The target is bacterial RNA polymerase, possibly a single domain of it, with the sequence: MSPDDLRRELERLHAATFGWALSCCRWDRAAAEDVLQASYLKLLDGRARYDGRSSLRTFVFGVVARTARETRRRAALRRWVPLASLLLGPGLADGRPDPAAAVARADATARLVEALRRLPGRQRQILHLVFYEDLTIAEAATVAGVAIGTARTHYERGKAALRKLLEGARE

The starting minibinder is: MTAAELLAAVRESFEQSDGSPESAARNLYLAIKALFRYAHEGGSLSPEDLRELRELAIRAFKDFDRTQRELRRRRGR

Computed backbone of the complex, before any changes:
């Protein structure tokens, strides 16, 4: 695949790939954008090379999933950095949303989004790949880097967990 | 498709449902798809539509679980 062909295909896949990155990052938009940028660099620099054993979409989604895991590991290591130096740094006077409007939107949106965020990461990932991206459980296992039996377990447990969280979020 | 378009598809799918395992699976599929699309869009639905999507998703889960239990009873001998 030529570099121009790869670039064109990544553009065609961008909306789906961004949606996948959001799910991997629990809808943290800034984190998802960072993961996506890093993933595209790996693909375009040849550090992740497509070998044709899966669809290009499945391969790209696998690169994103791996990159998201790497980013979480680096962030976790950084959390032991002394918070005093971060708290004593220059404060940012940053605009907050209008409090009244934020409360109204936050209540409705927070209940549903929080339910989705509470899903264990593997269960959330498998549900996204199967129900949103129309992958088979076998393809989802390939993307997530797990055995098919493990992916099937995540699928069944993910459905049960999602139902419970939706019913609880009502309240 | 936007979350609003998917919510409309969920409504239509329920209207066309015949109680079969296939229609229950389709309803659940569309409802989960709408939930993930809503999460992508960062709150594009009105509060009323969001409540409806949540209720339809819960109903879709109940219908799906019921039809799967019925299928297992027919096969589980």

All structures and effects on binding below come from prediction, and are plausible estimates rather than measurements.

The first mutant is R54->S + F61->K, in binder helix 3, where R54 grazes target L166 and R170 and F61 rests against K159, L162, R163 and L166. Predicted binding with this pair worsens sharply, and the starting design remains the parent. No reliable complex emerges. A lysine beside the target's basic K159 and R163 probably trades hydrophobic packing for repulsion, although the serine may contribute.

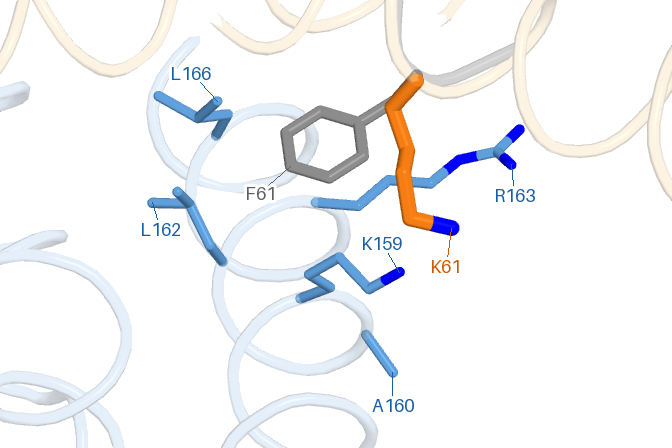
F61->K is laid onto the parent's pose, with the old side chain gray, the new one orange, and target K159, L162, R163 and L166 blue. Each close-up shows one of several predicted models, with close polar atoms joined by dashes; the text goes by what most predictions agree on, which may be fewer bonds.

Y29->K + F36->H alters helix 2. Y29 lies against target F131 and hydrogen-bonds to D134, while F36 sits among target W27, R124, L127, H128 and Y132. Swapped into the parent, the pair severely impairs modelled binding. The binder cannot be placed with confidence. Histidine may be too polar for this pocket, but its effect is inseparable from the lysine's.

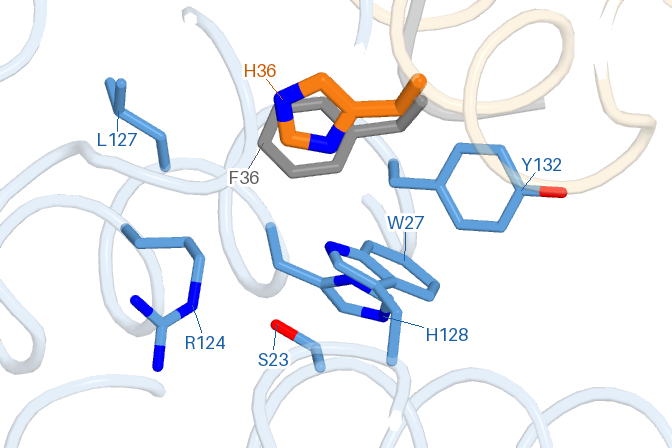
F36->H is shown with target W27, R124, L127, H128 and Y132.

F61->W enlarges the ring that meets target K159, L162, R163 and L166. With tryptophan present, the binder's hold is expected to loosen. W61 keeps the same partners, but binder Y38 loses its hydrogen bond to target T109 and nearby packing rearranges, suggesting that the extra bulk shifts the binder.

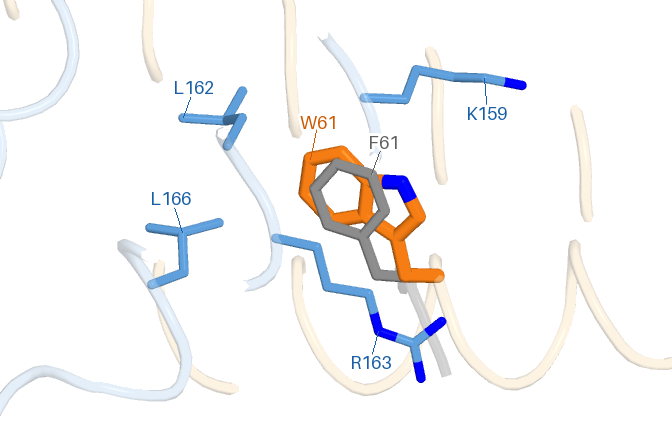
F61->W is shown against target K159, L162, R163 and L166.

Y29->N + I32->F replaces the tyrosine beside target F131 and D134 and a helix 2 isoleucine touching target F131 and L162. I read the prediction as a heavy loss for binding. N29 scarcely reaches the target and lacks the bond to D134, while F32 keeps the isoleucine's partners. Asparagine may be too short, phenylalanine too bulky, or both.

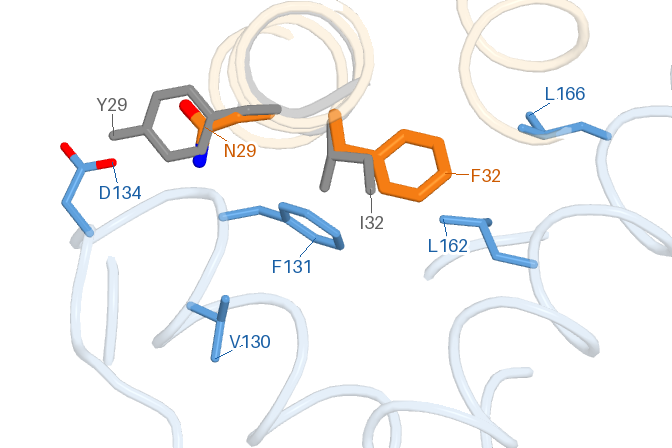
Y29->N + I32->F appears with target V130, F131, D134 and L162.

K33->W + F36->T changes the pocket phenylalanine and a helix 2 lysine that lies along target Y132 and hydrogen-bonds to its backbone. Computed binding with these substitutions worsens greatly, leaving no dependable bound structure. Threonine is probably too small and polar for the pocket, and tryptophan may not fit where the flexible lysine does.

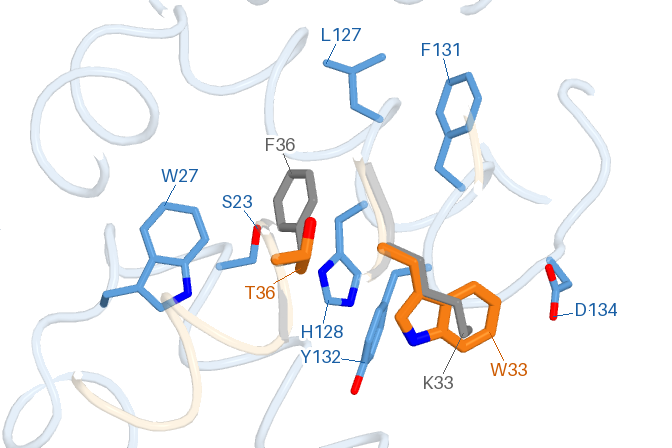
K33->W + F36->T is overlaid on the parent's pose near target W27, H128, Y132 and D134.

E55->D + F61->V shortens two helix 3 residues: E55, which forms a salt bridge with target R170, and F61, on the target patch around L162. Introduced into the parent, the pair impairs predicted binding. D55 only brushes R170, V61 retains only R163, and binder D65 loses its salt bridge to that arginine. Insufficient reach at either position could be responsible.

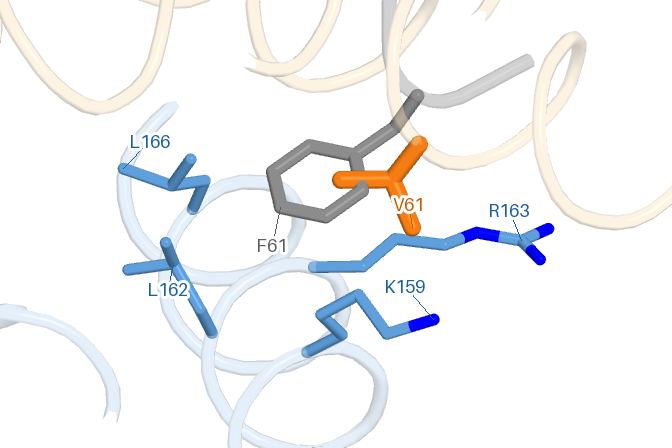
F61->V is shown facing target K159, L162, R163 and L166.

Y29->Q exchanges only the tyrosine that contacts target F131 and D134. Provided glutamine is present, the modelled hold on the target tightens, and this mutant becomes the parent. Q29 preserves both interactions and adds hydrogen bonds to the target backbone at V130 and F131. Its amide, carried one carbon farther out than asparagine's, seems well placed to reach these groups.

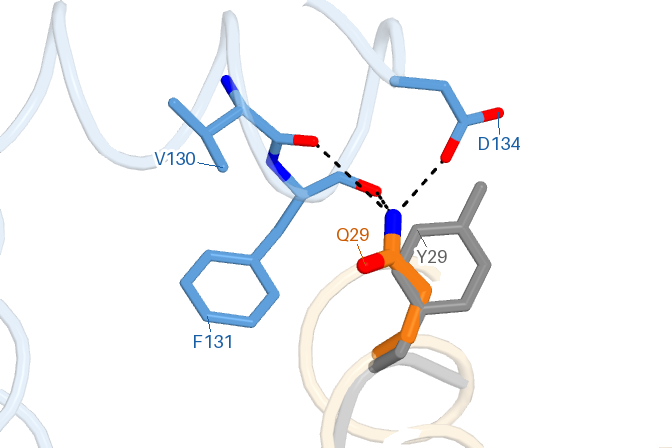
Y29->Q is shown beside target V130, F131 and D134.

L28->R + H40->N acts at two distant points on helix 2. In the new parent, L28 touches target F131, while H40 contacts target G19, W27, H128 and Y132 and hydrogen-bonds to W27. I see a major predicted loss for binding. R28 leaves F131 and lies near the like charge of target K159, and N40 keeps the W27 bond but loses H128 and Y132. Repulsion and reduced packing may both matter.

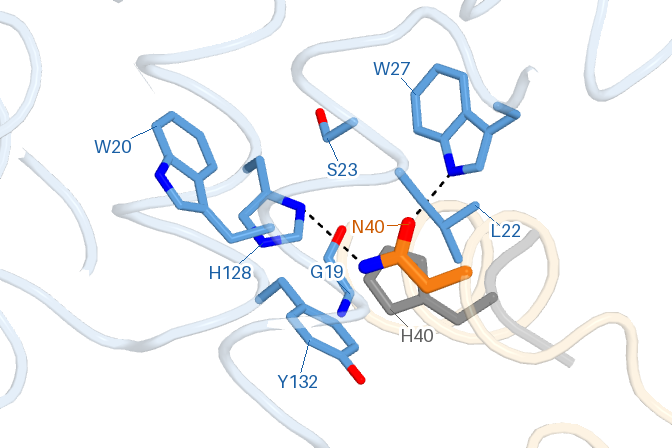
H40->N appears among target G19, W27, H128 and Y132.

Y38->N + F61->L replaces a helix 2 tyrosine that hydrogen-bonds to target T109 and touches V113, along with the phenylalanine on the target's L162 patch. Predicted binding with the pair improves, and both substitutions join Q29 in the parent. N38 makes little contact, L61 keeps target K159, L162 and R163, and binder L53 and R54 now meet target L112. Smaller side chains may let helix 3 settle more closely, though neither substitution can be credited alone.

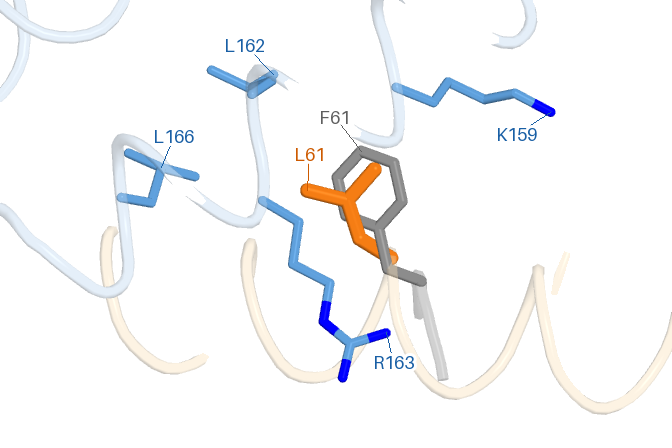
F61->L is shown with target K159, L162, R163 and L166.

R51->E + K62->R lies in helix 3, where R51 has no consistent partner and K62 rests against target R163 despite their like charges. Placed in the parent, the pair leaves computed binding essentially unaltered and is not retained. E51 hardly contacts the target. R62 gains a salt bridge to target E167 but remains beside R163, which may limit any benefit.

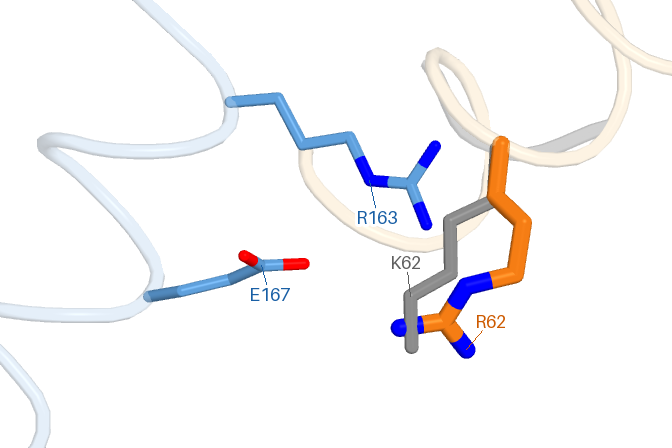
K62->R is shown near target R163 and E167.

F36->I + L50->Y changes the pocket residue, which now also touches target L116, and a helix 3 leucine against target A108, T109 and L112. With both present, the binder's hold is expected to stay about the same, and the parent is kept. I36 retains target L116, H128 and Y132, Y50 retains L112, and binder R54 gains contact with target A169. The pocket apparently accepts an aliphatic side chain, unless the rearrangement masks a cost.

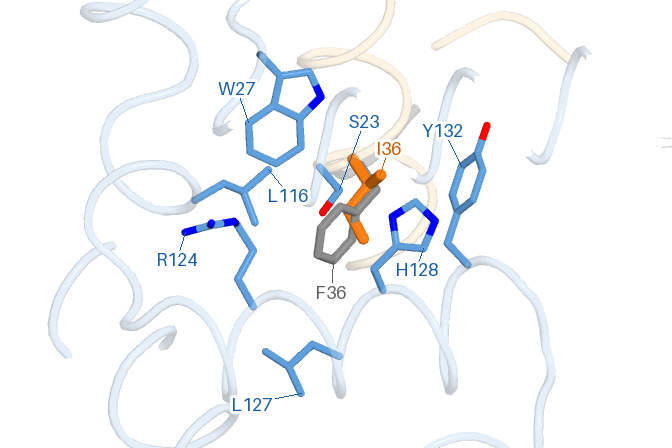
F36->I appears with target W27, L116, H128 and Y132.

K33->W + L53->F replaces a lysine that now touches target Y132 and pairs with D134, and a helix 3 leucine on target L112. To my eye, the prediction is a severe loss for binding. No trustworthy pose remains. Losing the salt bridge or crowding L112 could explain this; both mutants containing W33 fare badly, but neither isolates it.

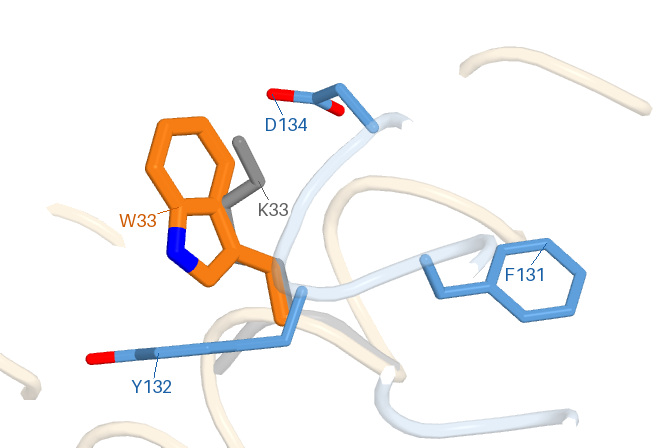
K33->W is laid onto the parent's pose beside target F131, Y132 and D134.

R72->M falls late in helix 3, where the arginine makes no lasting target contact. Modelled binding with methionine holds steady, and the substitution is not carried forward. M72 also has no consistent partner, presumably because it lies outside the interface.

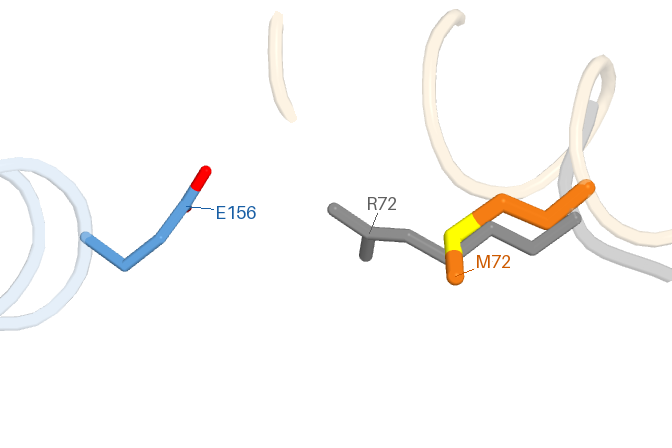
R72->M is shown with target E156.

R37->Q removes the charge from a helix 2 residue that lies against target Y132 and hydrogen-bonds to it. Swapped into the parent, it makes no appreciable difference to predicted binding, and R37 stays. Glutamine reproduces both interactions, so the charge appears dispensable.

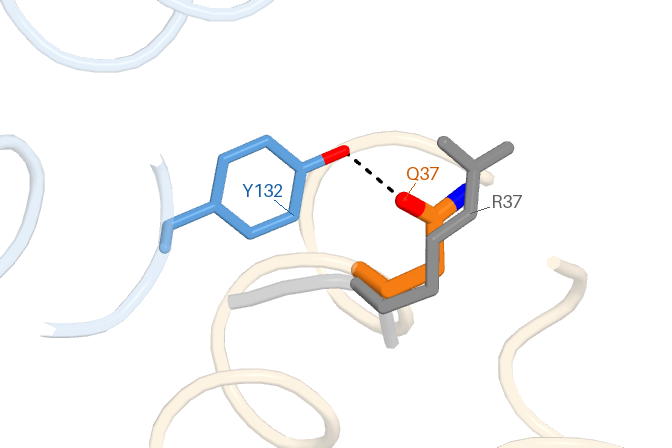
R37->Q is shown beside target Y132.

F64->W enlarges a helix 3 ring resting on target K159. With it, the computed hold is much the same, and the parent is unchanged. W64 only skims K159, while binder D65 regains its salt bridge to target R163. The two effects may cancel, or both may be minor.

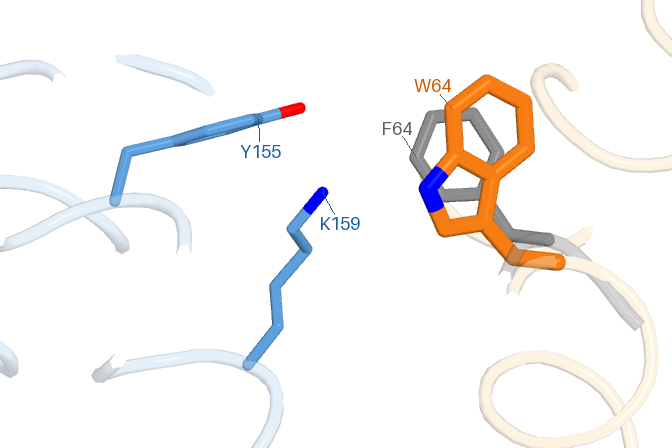
F64->W appears near target Y155 and K159.

R51->A + L61->M changes an arginine without a stable partner and the leucine against target K159, L162 and R163. I take this as a predicted loss for binding. A51 likewise has no partner, M61 loses K159, and binder L50, L53 and R54 all lose their packing on target L112. Methionine is the likelier cause, perhaps by reseating helix 3, although it is not tested alone.

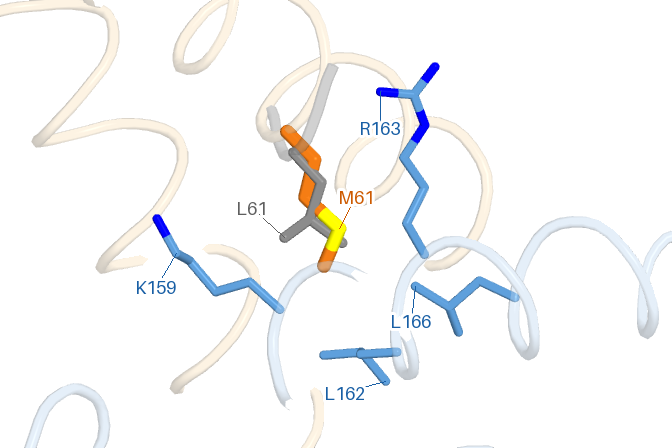
L61->M is shown against target K159, L162, R163 and L166.

The best design overall carries Y29->Q + Y38->N + F61->L, has a confidently modelled interface, and is predicted to bind far better than the start. Its sequence is: MTAAELLAAVRESFEQSDGSPESAARNLQLAIKALFRNAHEGGSLSPEDLRELRELAIRALKDFDRTQRELRRRRGR

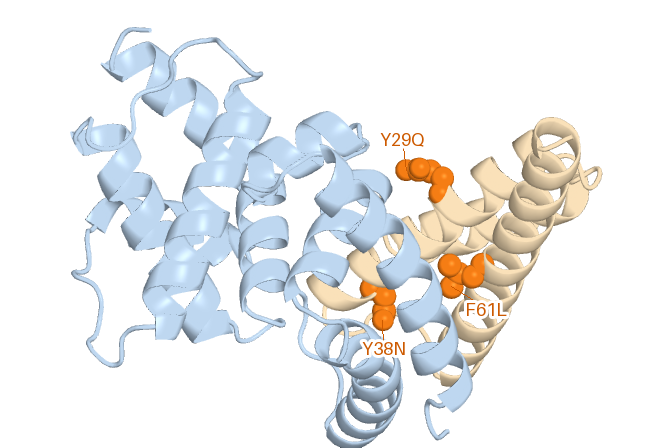
The final complex shows the target in pale blue and the binder in pale orange, with side chains that differ from the start as orange spheres.

The predictions favor a binder that presents a hydrophobic face across helices 2 and 3, edged with polar side chains of sufficient reach. On helix 2, L28 and I32 cover target F131, and position 36 fills the pocket by target L116, H128 and Y132 with phenylalanine or, apparently, isoleucine. Glutamine suits position 29, bonding to target D134 and the nearby backbone, and is the only substitution predicted to help on its own. Binder K33 and H40 are best preserved around target Y132, while position 37 accepts arginine or glutamine.

On helix 3, the predictions favor leucine at 61, in combination with asparagine at 38 on helix 2, while L50, L53 and R54 gather on target L112 and I58 covers target L166. They disfavor tryptophan at 61. Less certainly, because the evidence comes from paired substitutions, they also disfavor valine or methionine there, positive charge at 28 or 61 near target K159, polar residues at 36, asparagine or lysine at 29, and tryptophan at 33. Adding a salt bridge at the periphery brings no evident predicted gain.